Mutating a minibinder against an AroM family protein

A surface that mixes small hydrocarbon side chains with flexible charged ones poses a double problem. A binder has to cover shallow apolar patches while giving nearby polar groups partners worth the water they lose. The site studied here, on an AroM family protein from Streptomycetaceae, was of this kind, with two helical stretches and their neighbouring loops.

The target sequence, possibly one domain of the protein: MDDMDTTETVDPEHPAGTPALGLVTIGQAPRADLRPDAEPLLPGVRLVEHGALDAERFDGAAEAATRRLLAPEDGEAPLVSRLRDGRSVLLGHGAIVPRITDAVARAERDGAAATLLLCTGRFPAVRARRPLLFAEPLVQQAVAATVGTDPVGIVCPHPDQAEDVSRRWAELLPGRVQAATADPYGPAERVLDDIAAAARTLADRGSSWLVLDCIGYTEQMRTAALRATGRPVLLARAIAVRMAAEVVAASA

The starting minibinder, 66 residues long: MPAFDSDDLDAFIRLIREVIREAGEHGDPDIFREARRIWSEVLARGTVTESDFDQARALLRRLERQ

This is the structural model for those sequences.
Amino acid sequence: MDDMDTTETVDPEHPAGTPALGLVTIGQAPRADLRPDAEPLLPGVRLVEHGALDAERFDGAAEAATRRLLAPEDGEAPLVSRLRDGRSVLLGHGAIVPRITDAVARAERDGAAATLLLCTGRFPAVRARRPLLFAEPLVQQAVAATVGTDPVGIVCPHPDQAEDVSRRWAELLPGRVQAATADPYGPAERVLDDIAAAARTLADRGSSWLVLDCIGYTEQMRTAALRATGRPVLLARAIAVRMAAEVVAASA
Amino acid sequence: MPAFDSDDLDAFIRLIREVIREAGEHGDPDIFREARRIWSEVLARGTVTESDFDQARALLRRLERQ
Repeated sequence: MDDMDTTETVDPEHPAGTPALGLVTIGQAPRADLRPDAEPLLPGVRLVEHGALDAERFDGAAEAATRRLLAPEDGEAPLVSRLRDGRSVLLGHGAIVPRITDAVARAERDGAAATLLLCTGRFPAVRARRPLLFAEPLVQQAVAATVGTDPVGIVCPHPDQAEDVSRRWAELLPGRVQAATADPYGPAERVLDDIAAAARTLADRGSSWLVLDCIGYTEQMRTAALRATGRPVLLARAIAVRMAAEVVAASA
Repeated sequence: MPAFDSDDLDAFIRLIREVIREAGEHGDPDIFREARRIWSEVLARGTVTESDFDQARALLRRLERQ
């Protein structure tokens, strides 16, 4: 009698105690900055991380051909991602959708009960067999439900975004909305001070709530904003992960 | 060392991008994976062959039948 006759012997952690959440980025996985903040919010849940660009070759002579394969078509709004080594890559929507779909399928093969897509773009053509969650709408709706009609200050990464960010949030929130900027990927020695300064500006202008409106903002940055202002600070990454944890529980 | 004829590479990239885009729109993961395999082999060889074009065109024809 060999071990194959005991296929009923299942790793007790797999069927009973180890549901998985898929984390999918449009770039390369893993997002090392996210996992330390996400794991404490996911007790008893495995994280399986995949990136749409994980199978792409950016080394040596392959890089130029790969960039051409991924580039926007004429008329496509470009997407931008950063590779693990810090280089930027310009992406077409048509190129990235099938790669996101494949990354989601890989997460589901690894046992994901639900998958969280960590980007702000809209990808309605992405197919999934298990629940697929888009971080941006989840964060937007949770904030709206939480803050009611109170005035809200939004911290976003780049000055060029501030007016558009204000407008998008103002369409959703009935109270006053203002935006300020701080780059979450700026130099480590300045980033917490920049976050605190943006938060103080918003609080001084009457915001009752602060929102760090990017997956790139960390728990440490939330702490800096809270300490600088004494105002409650909502963190996009934490909201997205907590909502995904609920969906994993609902789907296990 | 680069081995690609740039005209052949340009033409192949246009074709394989179309296959990949169409596979995504049709929700066909098997054709997407086959297109990726062909592309990976082209990159590994550093050359594009008529067989590569034939395979990519065949994938596109399969999508058009759907």

All structures and outcomes were computed rather than measured, and each effect came from comparing predicted interfaces. Every candidate was made from, and judged against, the best design so far, called the parent.

At the start, the binder's first helix lay against the target's Arg68 to Glu73, using Asp10, Ile13 and Arg17, while its Ile20 reached the target's Pro98. On the binder's second helix, Phe32 rested against the target's Pro98, Arg99 and Asp102, Trp39 covered its Ala65 and Leu69, and Leu43 met its Ala62.

The first candidate, R36M, was predicted to be harmless but no better than the parent. Arg36, on the binder's second helix, had formed a hydrogen bond to the backbone of the target's Ala55 and a salt bridge with Glu56, while sitting close to the like charge of Arg99. Methionine only grazed Glu56 and Arg99. Elsewhere, the binder's Ile20 gained contact with the target's Leu69, and its Arg21 with Gly94. Lost attraction and relieved repulsion may have roughly cancelled. The mutation was not kept.

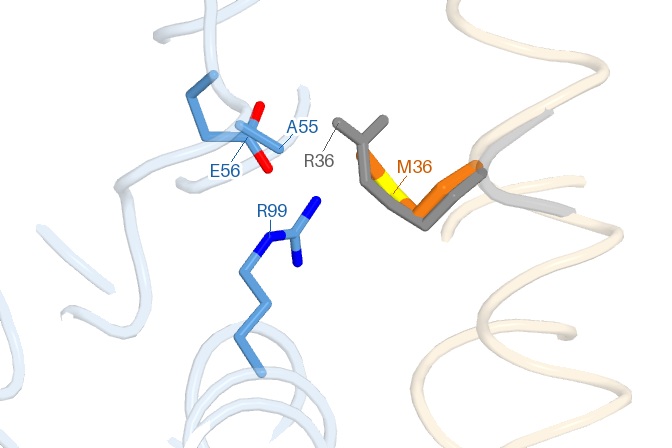
R36M beside the target's Ala55, Glu56 and Arg99, with the old side chain in gray, the new one in orange and target residues in blue. In every panel, a dashed line is a polar contact in that particular model; only those that persist from model to model count as bonds in the text.

P29Q was predicted to bind more tightly. Pro29, early in the binder's second helix, had made no lasting contact with the target. Glutamine formed a hydrogen bond to the backbone of the target's Pro98 and lay against Thr101, although the binder's Ile20 lost its contact with Pro98. A longer side chain with an amide tip can reach a backbone carbonyl that proline cannot bond to. That may explain the gain, though removing proline also frees the binder's own backbone. This candidate became the parent.

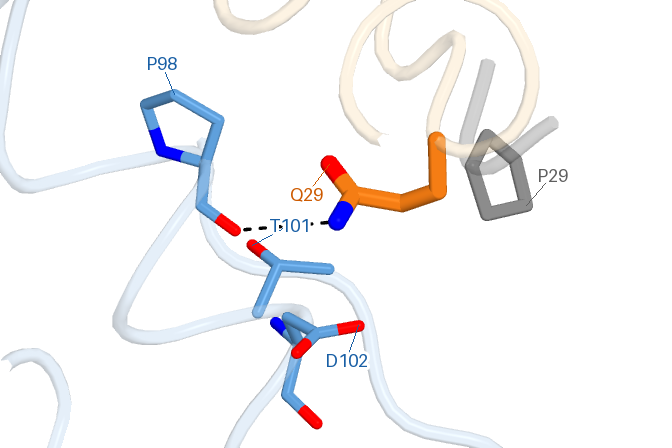
P29Q with the target's Pro98, Thr101 and Asp102.

With R17Q, predicted binding became much weaker. Arg17, on the binder's first helix, had lain against the target's Leu69 and made hydrogen bonds to the backbone of Arg68, Leu69 and Ala71. The target's helix ends there, and such an end exposes carbonyl oxygens that favor a positive charge. Glutamine is shorter and neutral, so it probably could not cap them in the same way. The binder could no longer be placed with confidence, and Arg17 stayed.

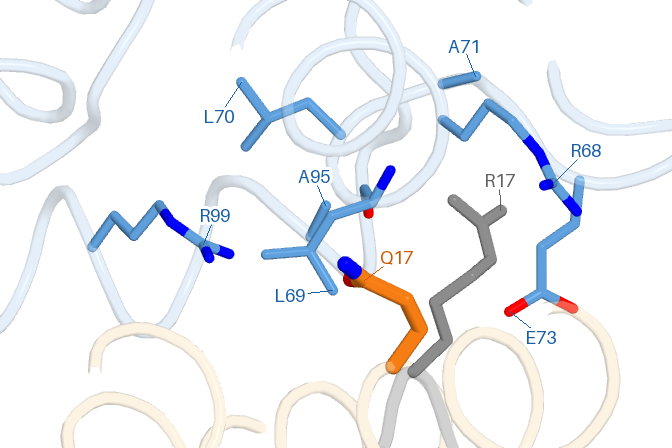
R17Q laid onto the parent's pose, near the target's Arg68, Leu69, Ala71 and Glu73.

The pair R17K and F32D was predicted to be very harmful. No reliable pose emerged, leaving only the old contacts to reason from. Lysine preserved the charge that the binder's Arg17 had offered to the helix end. Aspartate, however, removed the ring that had covered the target's Pro98, Arg99 and Asp102, and would put a negative charge near Asp102. F32D was the likelier culprit on chemical grounds, but this candidate could not separate the two. Neither was kept.

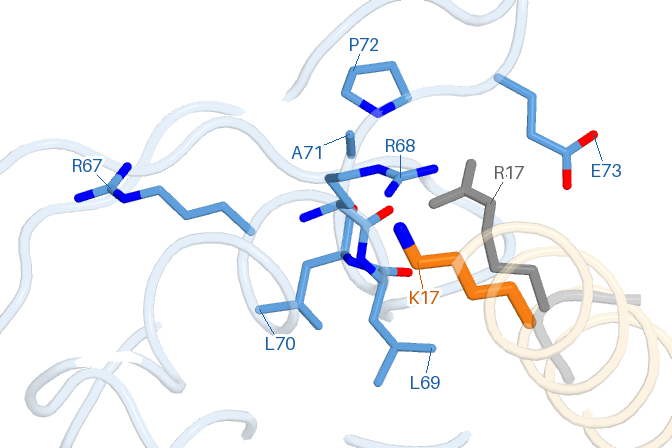
R17K, from the pair with F32D, laid onto the parent's pose near the target's Arg68, Leu69, Ala71 and Glu73.

Combining I13M with R21E was predicted to weaken binding greatly. On the binder's first helix, Ile13 had rested against the target's Arg68, while Arg21 had paired with Glu73 and touched Gly94. The modelled complex lost any dependable arrangement. Glutamate at position 21 would turn an attraction into a repulsion, and methionine would replace a compact, branched side chain with a floppier one. Either could have been responsible, and the parent stood.

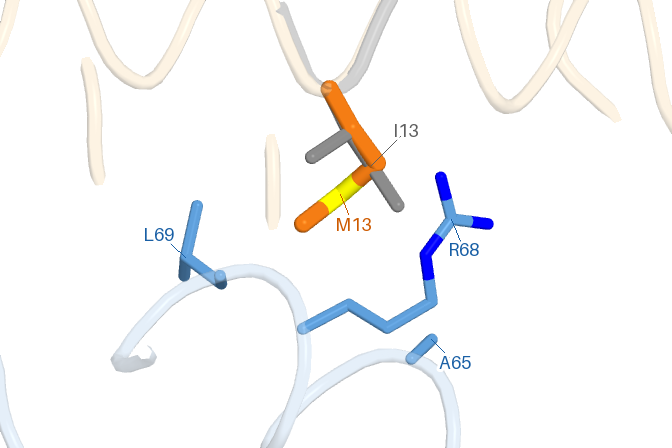
I13M, from the pair with R21E, laid onto the parent's pose beside the target's Ala65, Arg68 and Leu69.

R17I together with F32Y was predicted to bind more weakly, and the binder took a different pose. Its Ile17 now sat against the target's Pro78, Leu79, Val80 and Leu90, away from the helix end. Its Tyr32 had left the patch around the target's Pro98 to touch Gly75 and form a hydrogen bond with the backbone of Glu76. An isoleucine side chain cannot donate hydrogen bonds, which may have released the original pose, though the added hydroxyl of tyrosine could also have contributed. Both mutations were dropped.

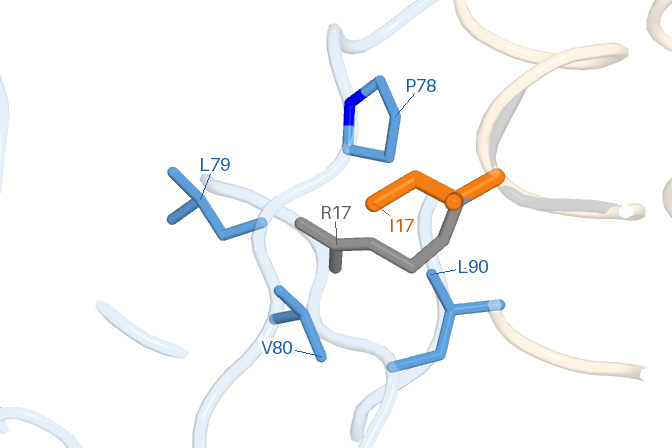
R17I, from the pair with F32Y, with the old binder laid onto the new pose by the target's Pro78, Leu79, Val80 and Leu90.

For R17K with Q29S, the prediction was essentially unchanged. The binder's Lys17 kept the hydrogen bonds to the backbone of the target's Arg68 and Ala71, lost the one to Leu69 while still touching that residue, and took over the salt bridge with Glu73 from the binder's Arg21. Ser29 lost the bond to the target's Pro98 and only brushed Thr101, while the binder's Ile20 returned to Pro98. Lysine could evidently serve at position 17, which pointed further toward F32D in the earlier pair. The bond from Gln29 was either dispensable or offset by the other changes. The parent was retained.

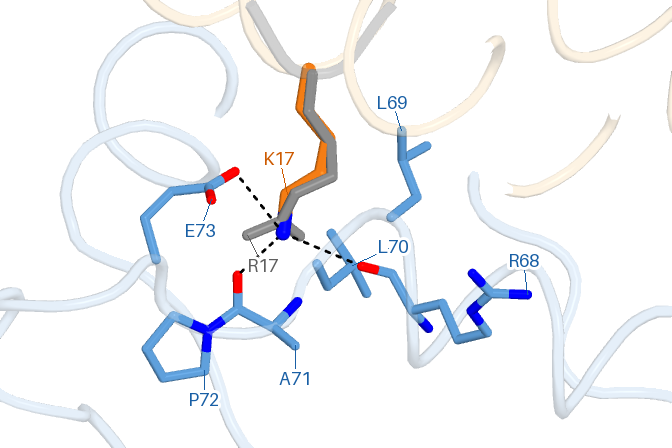
R17K, from the pair with Q29S, among the target's Arg68, Leu69, Ala71 and Glu73.

I16M and R17K together were predicted to be helpful. The binder's Lys17 made hydrogen bonds to the backbone of the target's Arg68, Leu69 and Ala71, as arginine had, and lay against both Leu69 and Glu73. Its neighbour Met16 had only marginal contact with Leu69, like the isoleucine before it, and the binder's Ile20 newly settled against that same leucine. A closer fit around Leu69 is a plausible reason, but the contact changes were small and neither mutation could be credited alone. Both were carried forward in the new parent.

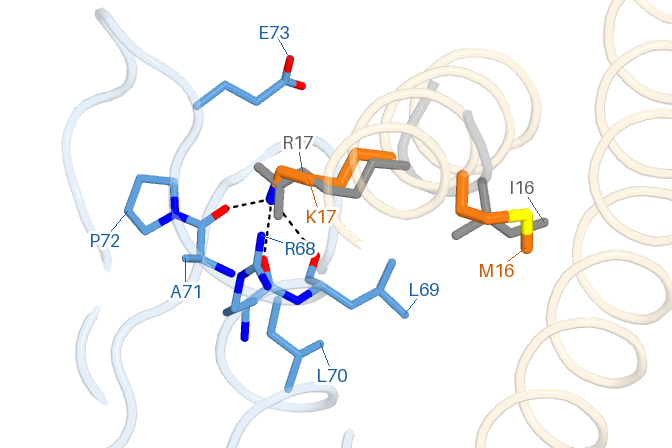
R17K and I16M with the target's Arg68, Leu69, Ala71 and Glu73.

Much weaker binding was predicted for D10S with M16T. Asp10, on the binder's first helix, had formed a salt bridge with the target's Arg68, and Met16 had sat at the edge of Leu69. Serine removed the charge, while threonine is smaller than methionine and less comfortable in a helix. With no trustworthy pose, the blame could not be divided, and the pair was discarded.

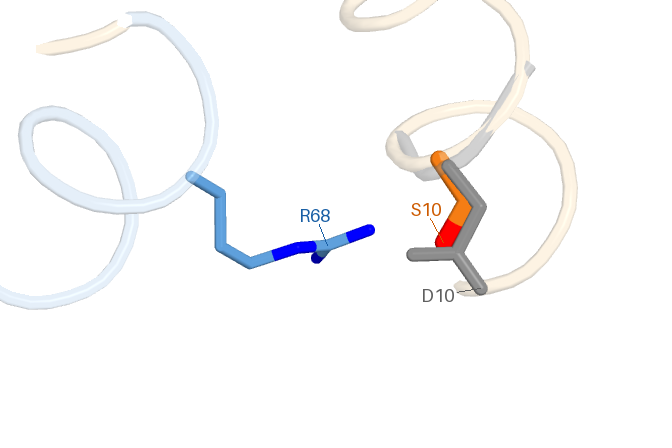
D10S, from the pair with M16T, laid onto the parent's pose next to the target's Arg68.

M1S was predicted to make no real difference. The binder's first residue lay in a loop, and neither methionine nor serine held a contact with the target, so there was presumably little to gain or lose. Met1 remained.

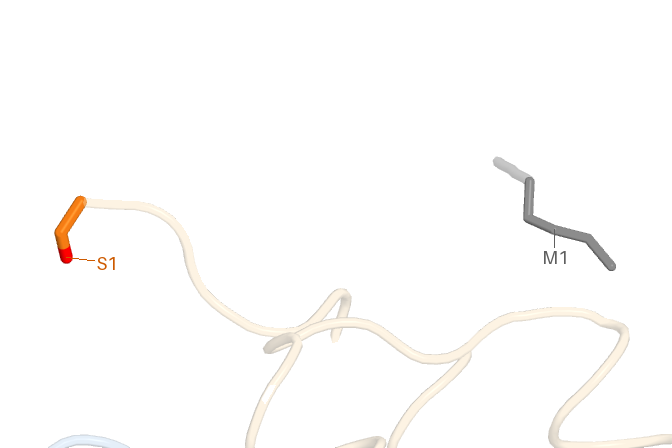
M1S, with the old binder laid onto the new pose and no target residue close enough to be drawn.

The candidate carrying I13M and H26Q was predicted to bind far more weakly. It had no convincing placement on the target. The binder's His26, on its first helix, had made no persistent contact, whereas Ile13 had rested against the target's Arg68. Since both candidates containing I13M had fared this way, suspicion fell on that mutation, perhaps because isoleucine's shape supported the arginine side chain. It had not been tested alone, however. The parent was unchanged.

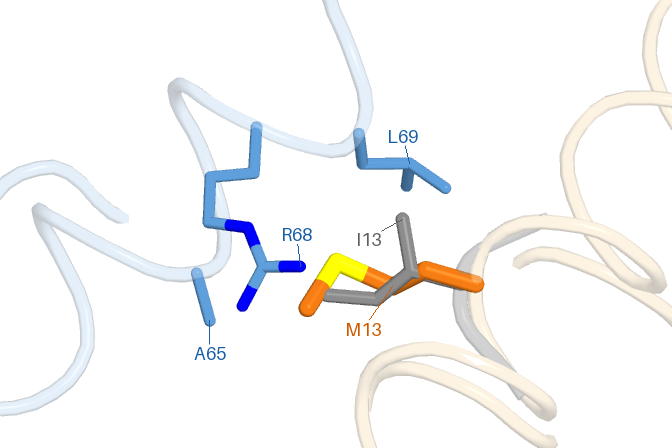
I13M, from the pair with H26Q, laid onto the parent's pose beside the target's Ala65, Arg68 and Leu69.

On its own, D10S was predicted to be severely harmful. Once again the binder had no well-defined pose. Serine is too short and lacks the charge to replace the salt bridge between the binder's Asp10 and the target's Arg68, suggesting that this pair anchored the first helix. D10S was therefore enough to account for the earlier loss, leaving the effect of M16T unknown. Asp10 stayed.

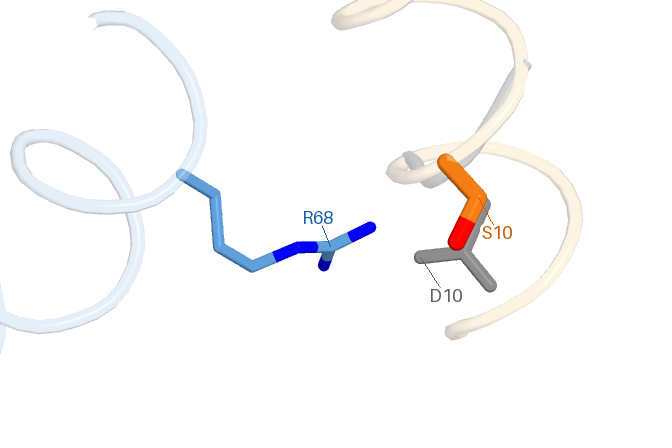
D10S alone, laid onto the parent's pose next to the target's Arg68.

S6E with R62E came out as harmless in the prediction, without being helpful. Ser6, on the binder's first helix, had not engaged the target, and glutamate there formed a salt bridge with the target's Arg68. The binder's Met1 also came to touch the target's Ala61. Position 62, on the binder's third helix, stayed clear of the interface. With the binder's Asp10 already available to Arg68, another exposed acid may have added little. Neither mutation was adopted.

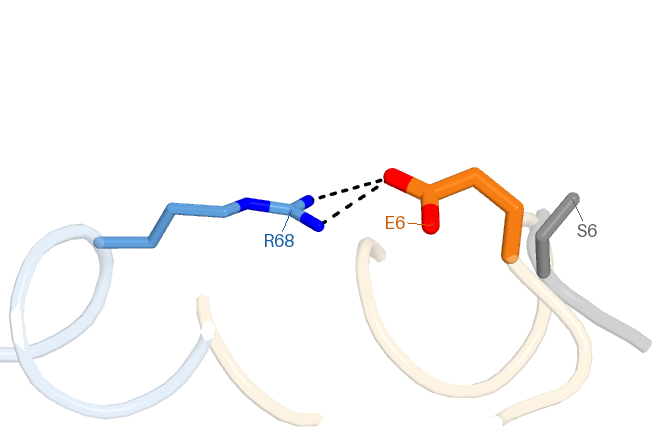
S6E, from the pair with R62E, with the target's Arg68.

R33H left predicted binding about where it was. In the parent, Arg33 on the binder's second helix formed a salt bridge with the target's Asp102. Histidine lay against the same aspartate and formed a hydrogen bond to it, while the binder's Arg36 gained a salt bridge with the target's Glu56. One polar arrangement seems to have substituted for another, and Arg33 was kept.

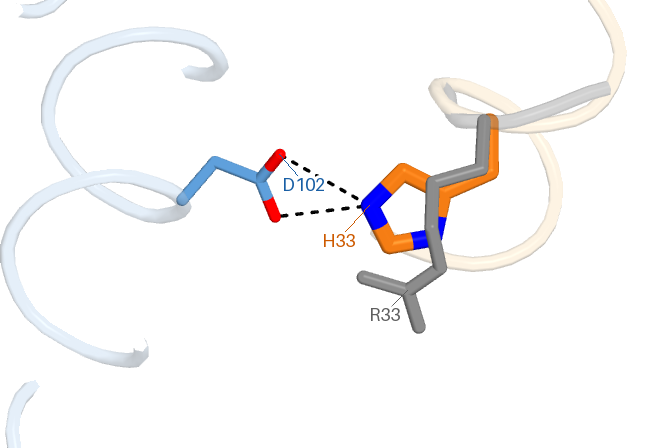
R33H with the target's Asp102.

R36M, made this time in the current parent, was again predicted to be harmless, with no gain. Here the binder's Arg36 had touched the target's Ala55 and paired with Asp102. Methionine gave up both and lay against Arg99 instead. Arginine's shifting partners and its replaceability in both backgrounds suggested that this position contributed little overall. The mutation was not carried forward.

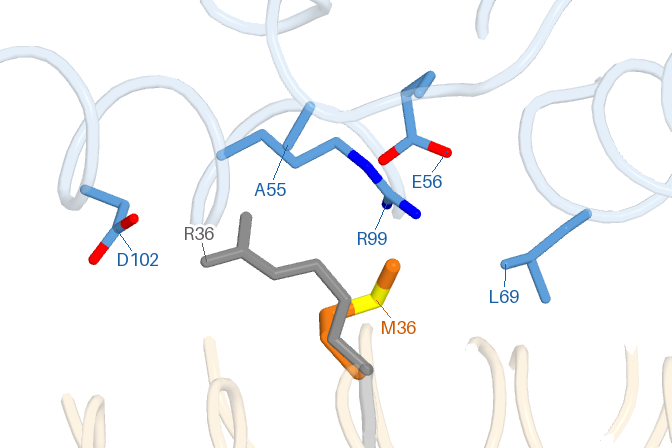
R36M in the later parent, near the target's Ala55, Glu56, Arg99 and Asp102.

The best design overall carried I16M, R17K and P29Q. It was predicted to bind more tightly than the starting minibinder, and its interface was modelled with confidence.

Its sequence: MPAFDSDDLDAFIRLMKEVIREAGEHGDQDIFREARRIWSEVLARGTVTESDFDQARALLRRLERQ

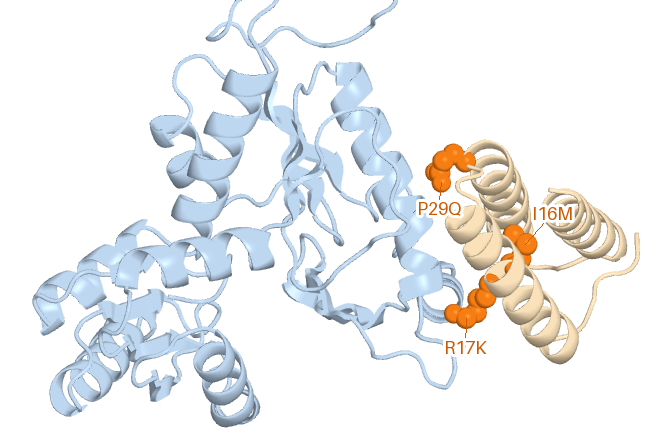
The whole final complex, with the target in pale blue, the binder in pale orange and the side chains changed by I16M, R17K and P29Q as orange spheres.

Taken together, the predictions favored a binder that held the end of the target's helix from Arg68 to Ala71. That called for aspartate at binder position 10 to pair with the target's Arg68, and a long, positive side chain at position 17, lysine or arginine, to meet the exposed backbone. Isoleucine at 13 appeared worth preserving, and methionine at 16 was favored in combination with Lys17. Against the target's other helix, the predictions favored glutamine over proline at binder position 29 and, less directly, phenylalanine at 32. The binder's Ile20, Trp39 and Leu43 supplied apolar cover for the target's Leu69, Ala65 and Ala62, but were never varied.

The clearest mutations to avoid were D10S and R17Q. I13M, R17I, R21E and F32D were suspect, although each appeared only alongside another mutation. Binder positions 1, 6, 33, 36 and 62 tolerated the substitutions tried, and an extra salt bridge at the rim brought no predicted benefit.